Scientist: The target is a bacterial transcription regulator, a PadR N-terminal domain-containing protein.

Target sequence: MPKILGEFEILILLAIVRLKGDAYGATIHREIAVRVGRSVAIGAIYTGLARLQRNGYVKSTIGDPTPQRGGRRKKFYQIRPAGAVALTRSIEAHRRMTEGIERDLESLIGTVGSRRSP

Starting minibinder: MKNEFAEEEKALLEKFKESFRKSDEELREVLLKFFDRIDELVEAYDNGKGSRREIFRQLKRMIDEIYENEDDDDDEFISEIAEFALQFDDDDE

Folding the sequences together gives this model.
């Protein structure tokens, strides 16, 4: 039985895809924080990455050391085919659950704004 | 009896200590705190105190602490700590 990706694992995988080969713990953390607008503990990022790799959804390579600003080697992540399939399935499931209710949600928000507006 | 877990941790600790000898001085304080806290967690677990879930949470918090002191310069080392922490992430069914 395939594992269901958690919301956090989905965000990590999306960050890896968006970062296009510049994805390591710190950049993934920053990408999620900037895009989602909420802070996530870095320990959760690193352990989430380790779990995704153990489950075969991502792979990693060690980048060369950089002497600038005391840089050490980075573990860069790339999504594997199994990860891309799992991610796509999760996104599609979410889209199906939200389809058709966007007008309802806008109406609920607009109802609050209309009460404030008149 | 249940020290097989502790022996695996000792092997991991020796690998980290070997890396420490090759590291510069900026990592020394962080690594010493890390090793001391791991030793405490291992001893507590061997004595029947704490749970795997609590140990996992504490290791994640230790990653946060190391990152805050060293930012992303220690990415590879933090990644190894995270892989070690998965031993306590109870998804073993």
């Amino acid at each position: 039985m395939p594992k269901i990706l958690g919301e956090f694992e989905i965000l990590i995988l999306l960050a890896i895809v968006r970062l296009k080969g510049d994805a390591y713990g710190a950049t993934i953390h920053r990408e999620i924080a900037v895009r989602v607008g909420r802070s996530v503990a870095i320990g959760a990022i690193y352990t989430g990455l380790a779990r995704l790799q153990r489950n075969g959804y991502v792979k990693s390579t060690i980048g060369d050391p950089t002497p600038q600003r005391g840089g050490r080697r980075k573990k860069f992540y790339q999504i594997r085919p199994a990860g891309a399939v799992a991610l796509t399935r999760s996104i599609e499931a979410h889209r199906r659950m939200t389809e058709g209710i966007e007008r309802d949600l806008e109406s609920l928000i607009g109802t609050v704004g209309s009460r404030r507006s008149p | 009896m249940k020290n097989e877990f502790a022996e695996e941790e000792k092997a991991l600790l020796e690998k980290f200590k070997e890396s420490f000898r090759k590291s510069d001085e900026e990592l020394r304080e962080v690594l010493l705190k890390f090793f001391d806290r791991i030793d405490e967690l291992v001893e507590a677990y061997d004595n029947g105190k704490g749970s795997r879930r609590e140990i996992f949470r504490q290791l994640k918090r230790m990653i946060d602490e190391i990152y805050e002191n060293e930012d992303d310069d220690d990415d590879e080392f933090i990644s190894e700590i995270a892989e070690f922490a998965l031993q306590f992430d109870d998804d073993d069914e």

All structures and effects on binding here are computed, so they are presumably reasonable guesses rather than measurements.

The first step changes binder Glu76 to Arg, replacing a residue that forms a salt bridge with target Arg73. What happens?

Colleague: Computed binding goes down. The arginine rests against target Ile62, the salt bridge disappears, and binder Asp72 loses contact with target Tyr24 and Ala26. A positive charge is probably unwelcome beside the target's Arg73, Lys74 and Lys75.

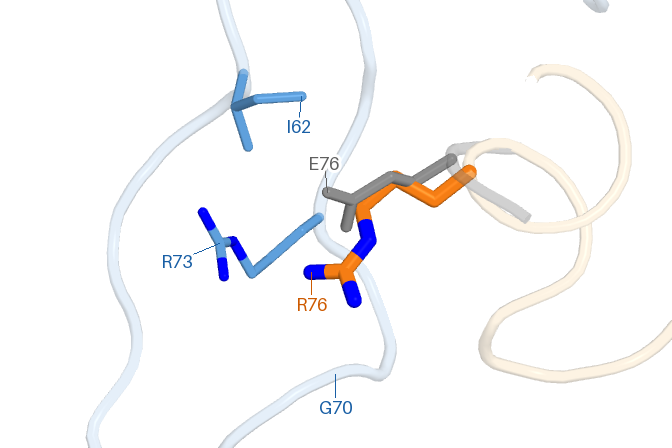
Binder Glu76 to Arg, with the old side chain gray, the new one orange, and target Ile62, Gly70 and Arg73 blue. The close-ups each come from a single predicted structure, whose polar contacts are dashed; the text goes by what most predictions agree on, which may be fewer bonds.

Scientist: Back on the starting design, what about binder Phe56 to His with Asp75 to Glu?

Colleague: Phe56 touches target Thr47. Asp75 lies against target Tyr24, Tyr46 and Lys74, hydrogen bonding to Tyr46 and the Lys75 backbone. The pair is predicted to be severely damaging. His56 still meets Thr47, while Glu75 keeps the Tyr46 bond but switches to the backbone of target Gly25 and Ala26. The longer acid may distort a closely fitted network, though either substitution could be responsible.

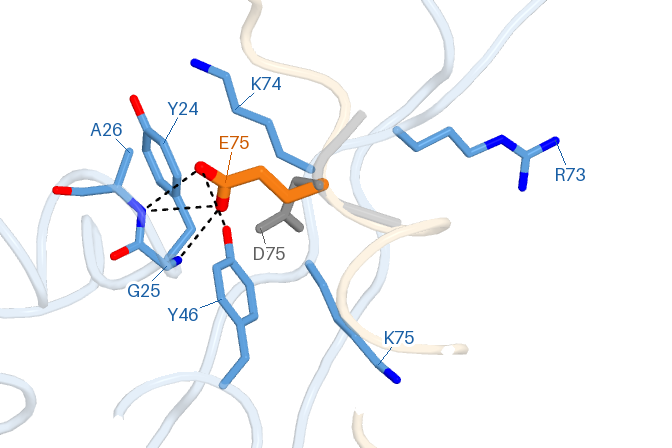
Binder Asp75 to Glu among target Tyr24, Gly25, Ala26, Tyr46 and Lys75.

Scientist: And binder Leu27 to Ala with Ile63 to Thr?

Colleague: Leu27 is a loop residue with no stable target contact, while Ile63, in the third helix, nestles against target Ile42, Gly43 and Tyr46. This design scores below the start. Ala27 also makes no lasting contact, and Thr63 only grazes Ile42 and Gly43. A smaller, polar side chain probably covers that patch poorly, although its effect isn't isolated.

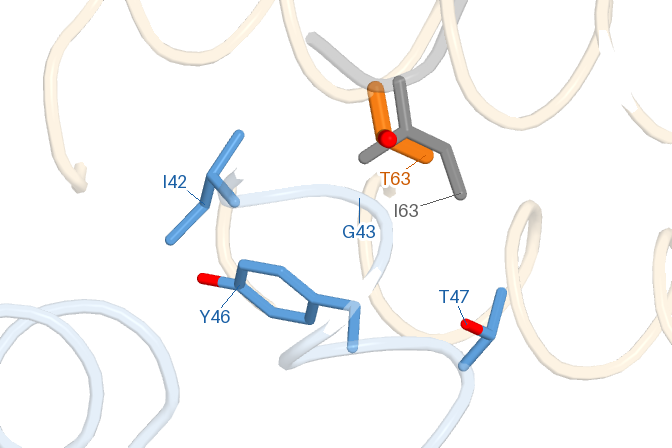
Binder Ile63 to Thr beside target Ile42, Gly43 and Tyr46.

Scientist: How does the binder fare with Asp73 to Gln and Glu76 to Asp?

Colleague: Asp73 brushes target Arg69, Arg72 and Lys74, and Glu76 pairs with target Arg73. The combination is predicted to be neutral and isn't kept. The Gln73 backbone hydrogen bonds to Lys74, while Asp76 trades the salt bridge for contact with target Ile62. Binder Asp72 shifts from target Tyr24 and Ala26 to Arg72, so gains and losses may cancel.

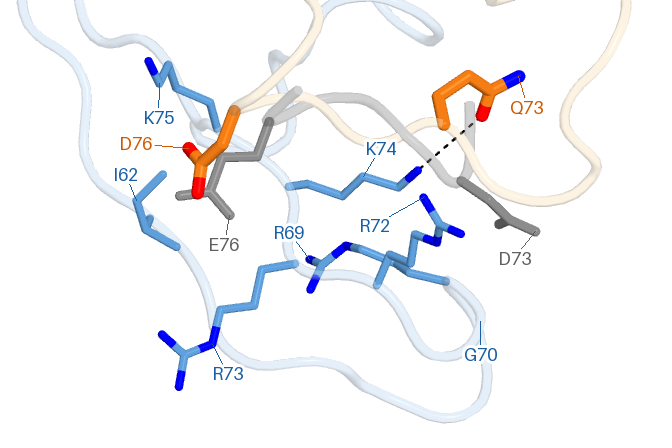
Binder Asp73 to Gln and Glu76 to Asp near target Ile62, Arg72, Arg73 and Lys74.

Scientist: Suppose the binder takes Asp73 to Ser and Asp75 to Tyr.

Colleague: That replaces a glancing loop contact and the residue bonded to target Tyr46 and the Lys75 backbone. It is predicted to impair binding. Ser73 has no lasting partner, Tyr75 merely skims target Arg73, and binder Asp72 loses its hydrogen bonds to the target. The aromatic ring probably cannot fit where the short aspartate sits, though the serine may contribute.

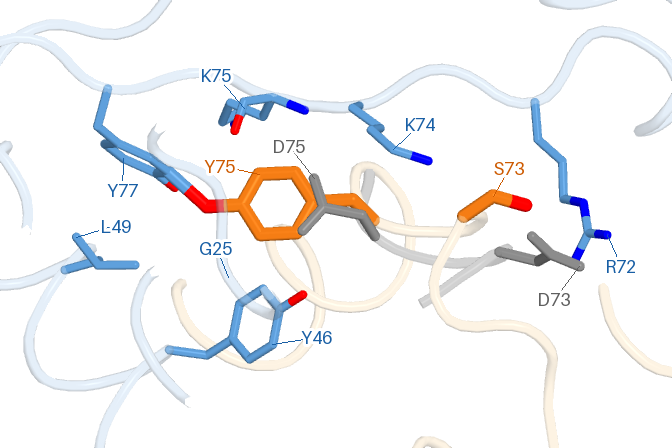
Binder Asp75 to Tyr and Asp73 to Ser with target Tyr46, Arg72, Lys74 and Lys75.

Scientist: What about Glu76 to Leu and Ile78 to Met, in the binder's fourth helix?

Colleague: Glu76 has its salt bridge to target Arg73, and Ile78 leans on target Tyr46. Computed binding goes up, making this the best design so far, and both substitutions carry forward. Leu76 lies across target Ile62, Arg73, Lys74 and Lys75, while Met78 stays on Tyr46. Binder Asp72 gains a salt bridge to target Arg69, and binder Tyr67 leaves target Ala26. Arginine and lysine have long hydrocarbon stems, which may suit leucine, but neither substitution can take the credit alone.

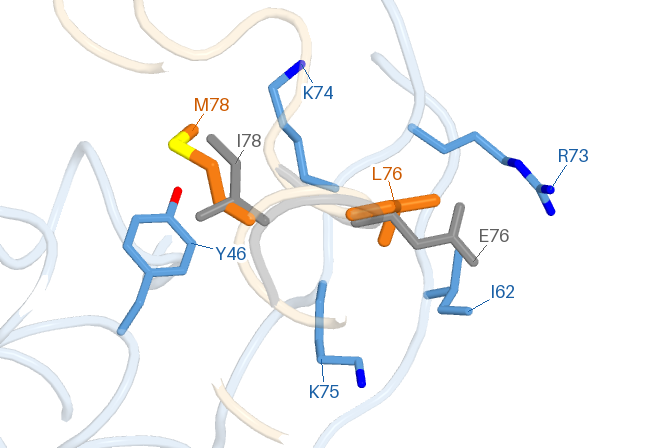
Binder Glu76 to Leu and Ile78 to Met against target Tyr46, Ile62, Arg73, Lys74 and Lys75.

Scientist: From there, what do binder Tyr67 to Ala and Ala85 to Met do?

Colleague: Tyr67 contacts target Ile42, and Ala85 just reaches target Thr47. The result scores far below the best design so far. Ala67 still touches Ile42 and Met85 settles on Thr47, but binder Phe56 and Lys60 lose their hold there. Despite new contacts elsewhere, methionine may crowd out these neighbours, or removing the tyrosine ring may loosen the third helix.

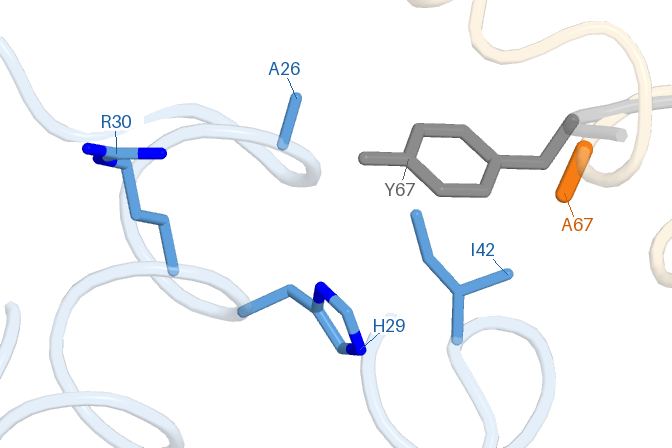
Binder Tyr67 to Ala near target Ala26, His29 and Ile42.

Scientist: And binder Lys60 to Tyr with Tyr67 to Phe?

Colleague: Lys60 lies along target Gly43 and Thr47, with Tyr67 on target Ile42. This step is predicted to be deleterious. Tyr60 touches target Gly43 and Ala44, leaving Thr47, while Phe67 retains Ile42. Binder Asp72 also loses its bridge to target Arg69. Either the rigid ring at 60 or the missing hydroxyl at 67 could be the cause.

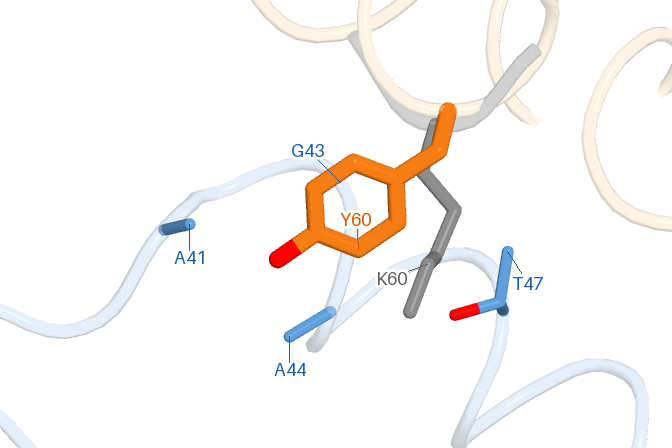
Binder Lys60 to Tyr beside target Gly43, Ala44 and Thr47.

Scientist: Binder Leu86 touches target Ala50, Arg51 and Arg54. What does Leu86 to Ile do?

Colleague: Computed binding is about unchanged, and leucine stays. Isoleucine keeps Ala50 and Arg54 and exchanges Arg51 for target Thr47, apparently an even trade in this design. The bridge from binder Asp72 to target Arg69 goes too, without evident cost.

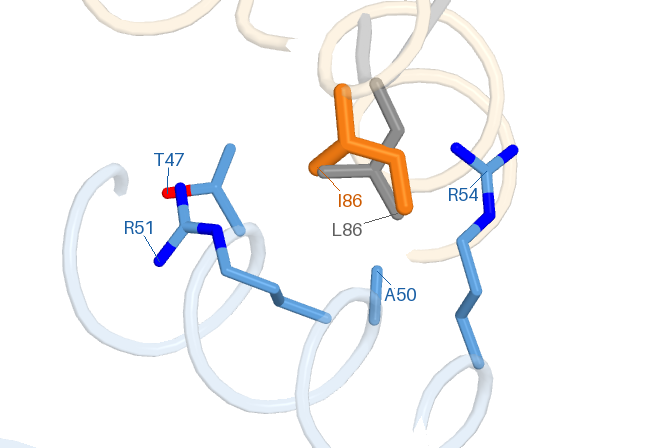
Binder Leu86 to Ile with target Thr47, Ala50, Arg51 and Arg54.

Scientist: What about binder Leu27 to Asp, at that loop position without a stable target contact?

Colleague: It is predicted to be beneficial, so Asp27 joins Leu76 and Met78 in the best design so far. The contacts don't explain why: aspartate finds no steady partner either, and binder Asp72 loses its bridge to target Arg69. The added negative charge might complement the basic target surface from a distance, or favor a useful loop shape.

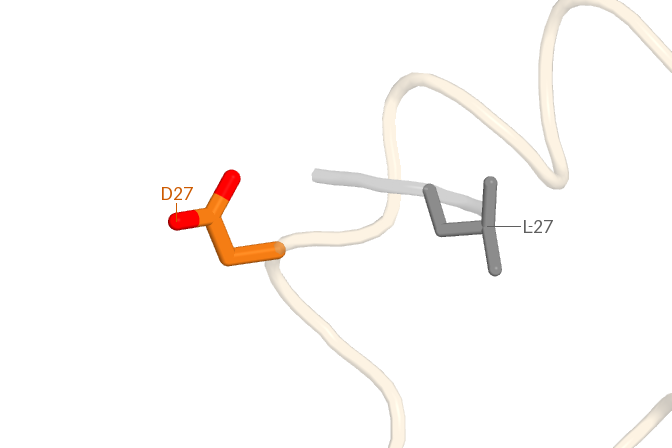
Binder Leu27 to Asp, with the old binder laid onto the new pose and no target residue close enough to draw.

Scientist: With Asp27 in place, how does binder Leu86 to Ile fare?

Colleague: Leucine again starts against target Ala50, Arg51 and Arg54. Here computed binding goes down. Isoleucine makes the same exchange of Arg51 for Thr47, and binder Asp27 gains a salt bridge to target Arg72. These contacts don't account for the different outcome.

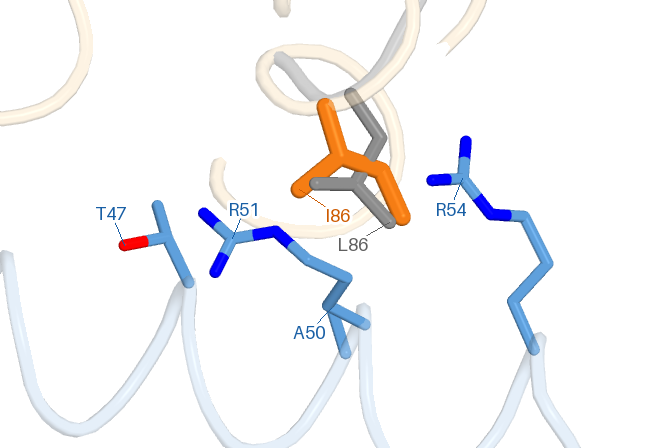
Binder Leu86 to Ile beside target Thr47, Ala50, Arg51 and Arg54.

Scientist: In the binder's tail, Asp92 grazes target Arg54. What comes of Asp92 to Asn?

Colleague: It is predicted to be tolerated, with no gain, and isn't kept. Asparagine touches Arg54 just as lightly, suggesting that this peripheral charge matters little.

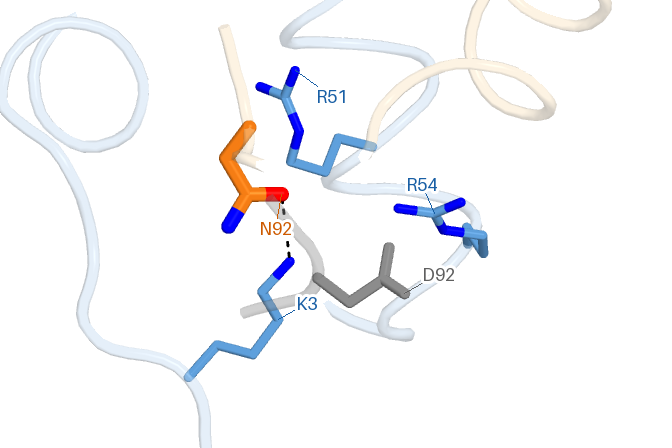
Binder Asp92 to Asn near target Lys3, Arg51 and Arg54, with the old binder laid onto the new pose.

Scientist: And Asp73 to Tyr with Asp74 to Trp, in the binder's loop?

Colleague: Asp73 now brushes target Gly71 and Arg72, and Asp74 forms a salt bridge with that arginine. The pair scores about level with the best design so far, which stays. Trp74 has no lasting contact, but Tyr73 rests against Arg72 and hydrogen bonds to it, while binder Asp27 picks up a salt bridge there. The flexible arginine seems able to change partners.

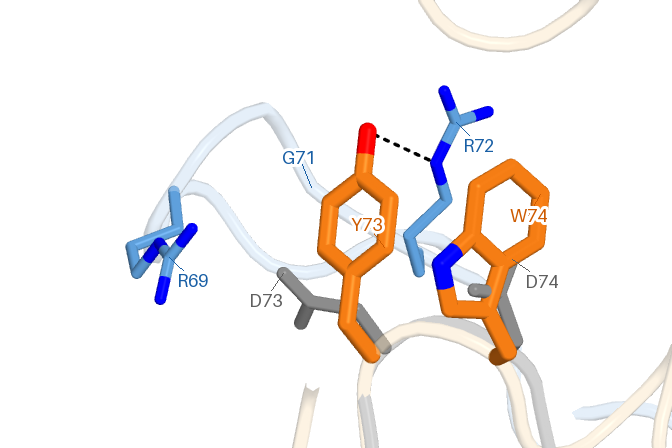
Binder Asp73 to Tyr and Asp74 to Trp near target Arg69, Gly71 and Arg72.

Scientist: What if binder Lys60 to Gln accompanies Leu86 to Ile?

Colleague: Lys60 touches target Thr47, and Leu86 covers target Ala50, Arg51 and Arg54. This step is predicted to be neutral, and neither substitution is kept. Gln60 adds a hydrogen bond to Thr47, while Ile86 again moves from Arg51 to Thr47. The two might accommodate each other around that threonine.

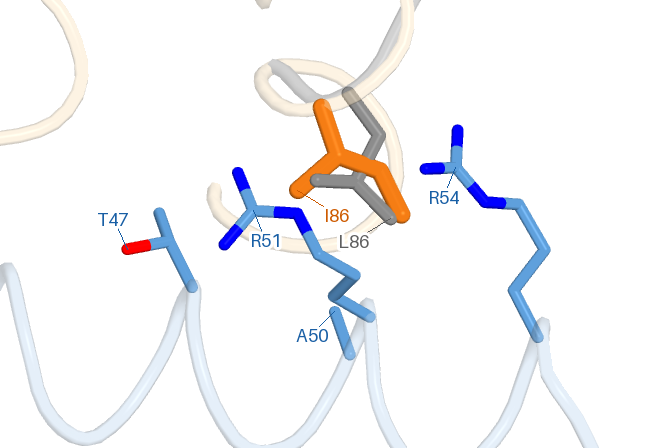
Binder Leu86 to Ile facing target Thr47, Ala50, Arg51 and Arg54.

Scientist: And binder Lys60 to Gln alone, replacing just the lysine on target Thr47?

Colleague: That is predicted to impair binding, although glutamine hydrogen bonds to Thr47 and also touches target Gly43. The contacts offer no clear explanation, but a new hydrogen bond need not repay the cost of displacing water. Since Gln60 and Ile86 each lower computed binding in this design yet are neutral together, their effects appear not to add.

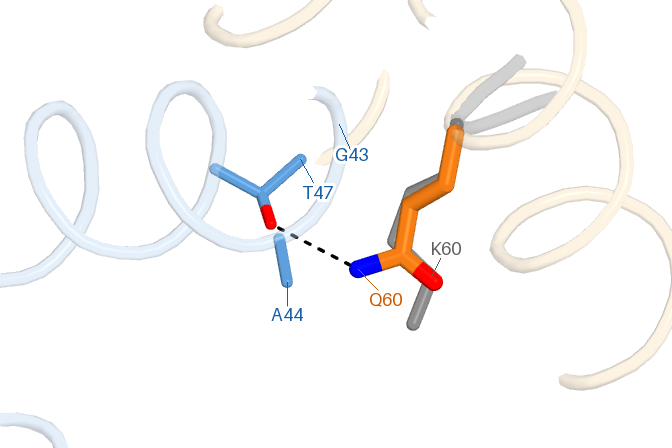
Binder Lys60 to Gln beside target Gly43, Ala44 and Thr47.

Scientist: How about binder Leu86 to Ile with Gln87 to Asn?

Colleague: Leu86 sits on target Ala50, Arg51 and Arg54, while Gln87 has no regular partner. Computed binding goes down. Ile86 keeps all those contacts and adds target Thr47, and Asn87 hydrogen bonds to Arg54. Losing Arg51 therefore can't be the general explanation for isoleucine. Its branching near the backbone may suit the helix less well, at a cost that shows only in some designs.

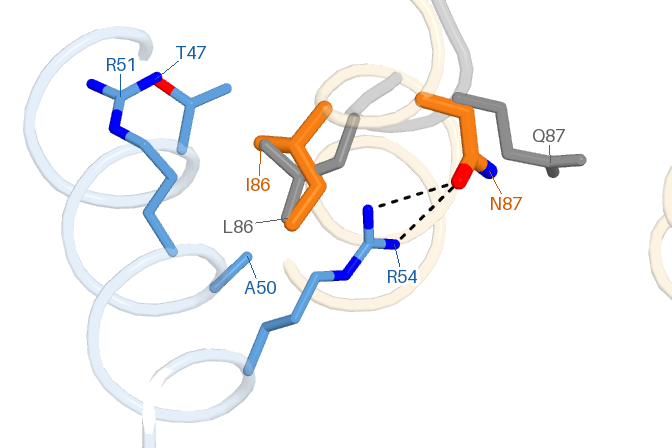
Binder Leu86 to Ile and Gln87 to Asn with target Thr47, Ala50, Arg51 and Arg54.

Scientist: What does binder Gln87 to Asn do by itself, given that glutamine makes no steady target contact?

Colleague: It scores about the same and isn't adopted. Here asparagine makes no lasting contact either. That points to isoleucine, or the combination, as the likelier problem in the previous step.

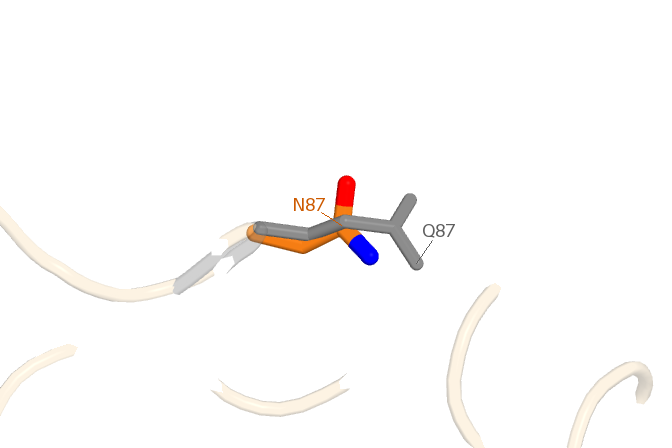
Binder Gln87 to Asn, with no target residue near enough to draw.

Scientist: And binder Ile63 to Val with Ser79 to Asp?

Colleague: Ile63 covers target Ile42, Gly43 and Tyr46, and Ser79 touches target Lys75. Computed binding goes down sharply. Valine keeps the same partners, while Asp79 contacts Tyr46 and Lys75 and hydrogen bonds to target Tyr77. However, binder Asp72 and Asp75 both slip off target Lys74, and Asp72 no longer lies against target Tyr24. Another acid may disturb that network, or valine may fill its space less fully; the two aren't separated.

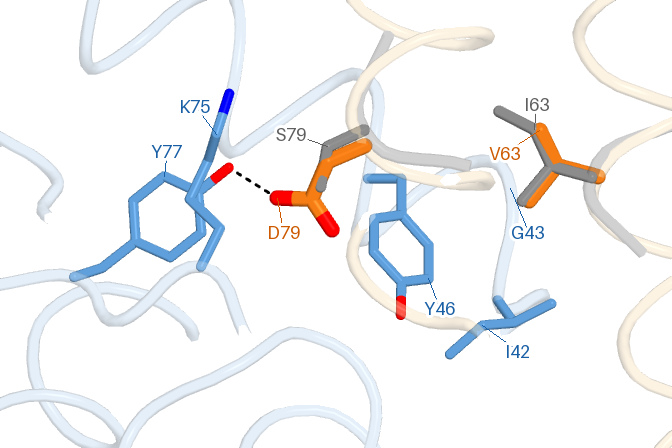
Binder Ile63 to Val and Ser79 to Asp among target Ile42, Gly43, Tyr46, Lys75 and Tyr77.

Scientist: Which design comes out best overall?

Colleague: The binder carrying Leu27 to Asp, Glu76 to Leu and Ile78 to Met. It scores far above the start, and its interface is predicted with confidence.

Its sequence is: MKNEFAEEEKALLEKFKESFRKSDEEDREVLLKFFDRIDELVEAYDNGKGSRREIFRQLKRMIDEIYENEDDDDDLFMSEIAEFALQFDDDDE

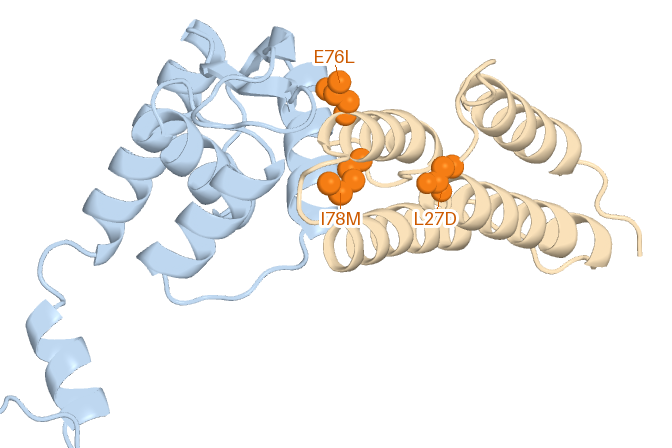
The final complex, with the target pale blue, the binder pale orange, and binder Asp27, Leu76 and Met78 as orange spheres.

Scientist: So what does this target want from a binder?

Colleague: The predictions favor largely nonpolar contacts along the target helix running from Ile42 to Arg54. Binder Ile63 and Tyr67 cover the Ile42 end, Met78 and Ala82 meet target Tyr46, Phe56 and Lys60 meet target Thr47, and Leu86 covers the far end. Binder Leu76 lies against target Ile62 and the neighbouring basic side chains.

Acids supply the polar anchors. Binder Asp64 bonds to the backbone of target Ile42 and Gly43, Asp72 to target Tyr24, and Asp75 to target Tyr46 and the Lys75 backbone. Binder Asp74, Glu83 and Asp89 pair with target Arg72, Lys75 and Arg51, respectively. Aspartate is also favored at binder position 27 without a steady contact, while positions 73, 74, 87 and 92 tolerate some change.

In the binder, the predictions argue against arginine at 76, glutamine alone at 60, and isoleucine at 86, which never brings a gain. With less certainty, because the substitutions come in pairs, they also discourage enlarging Asp75, shrinking Ile63 or Tyr67, adding bulk at 60 or 85, and placing an acid at 79.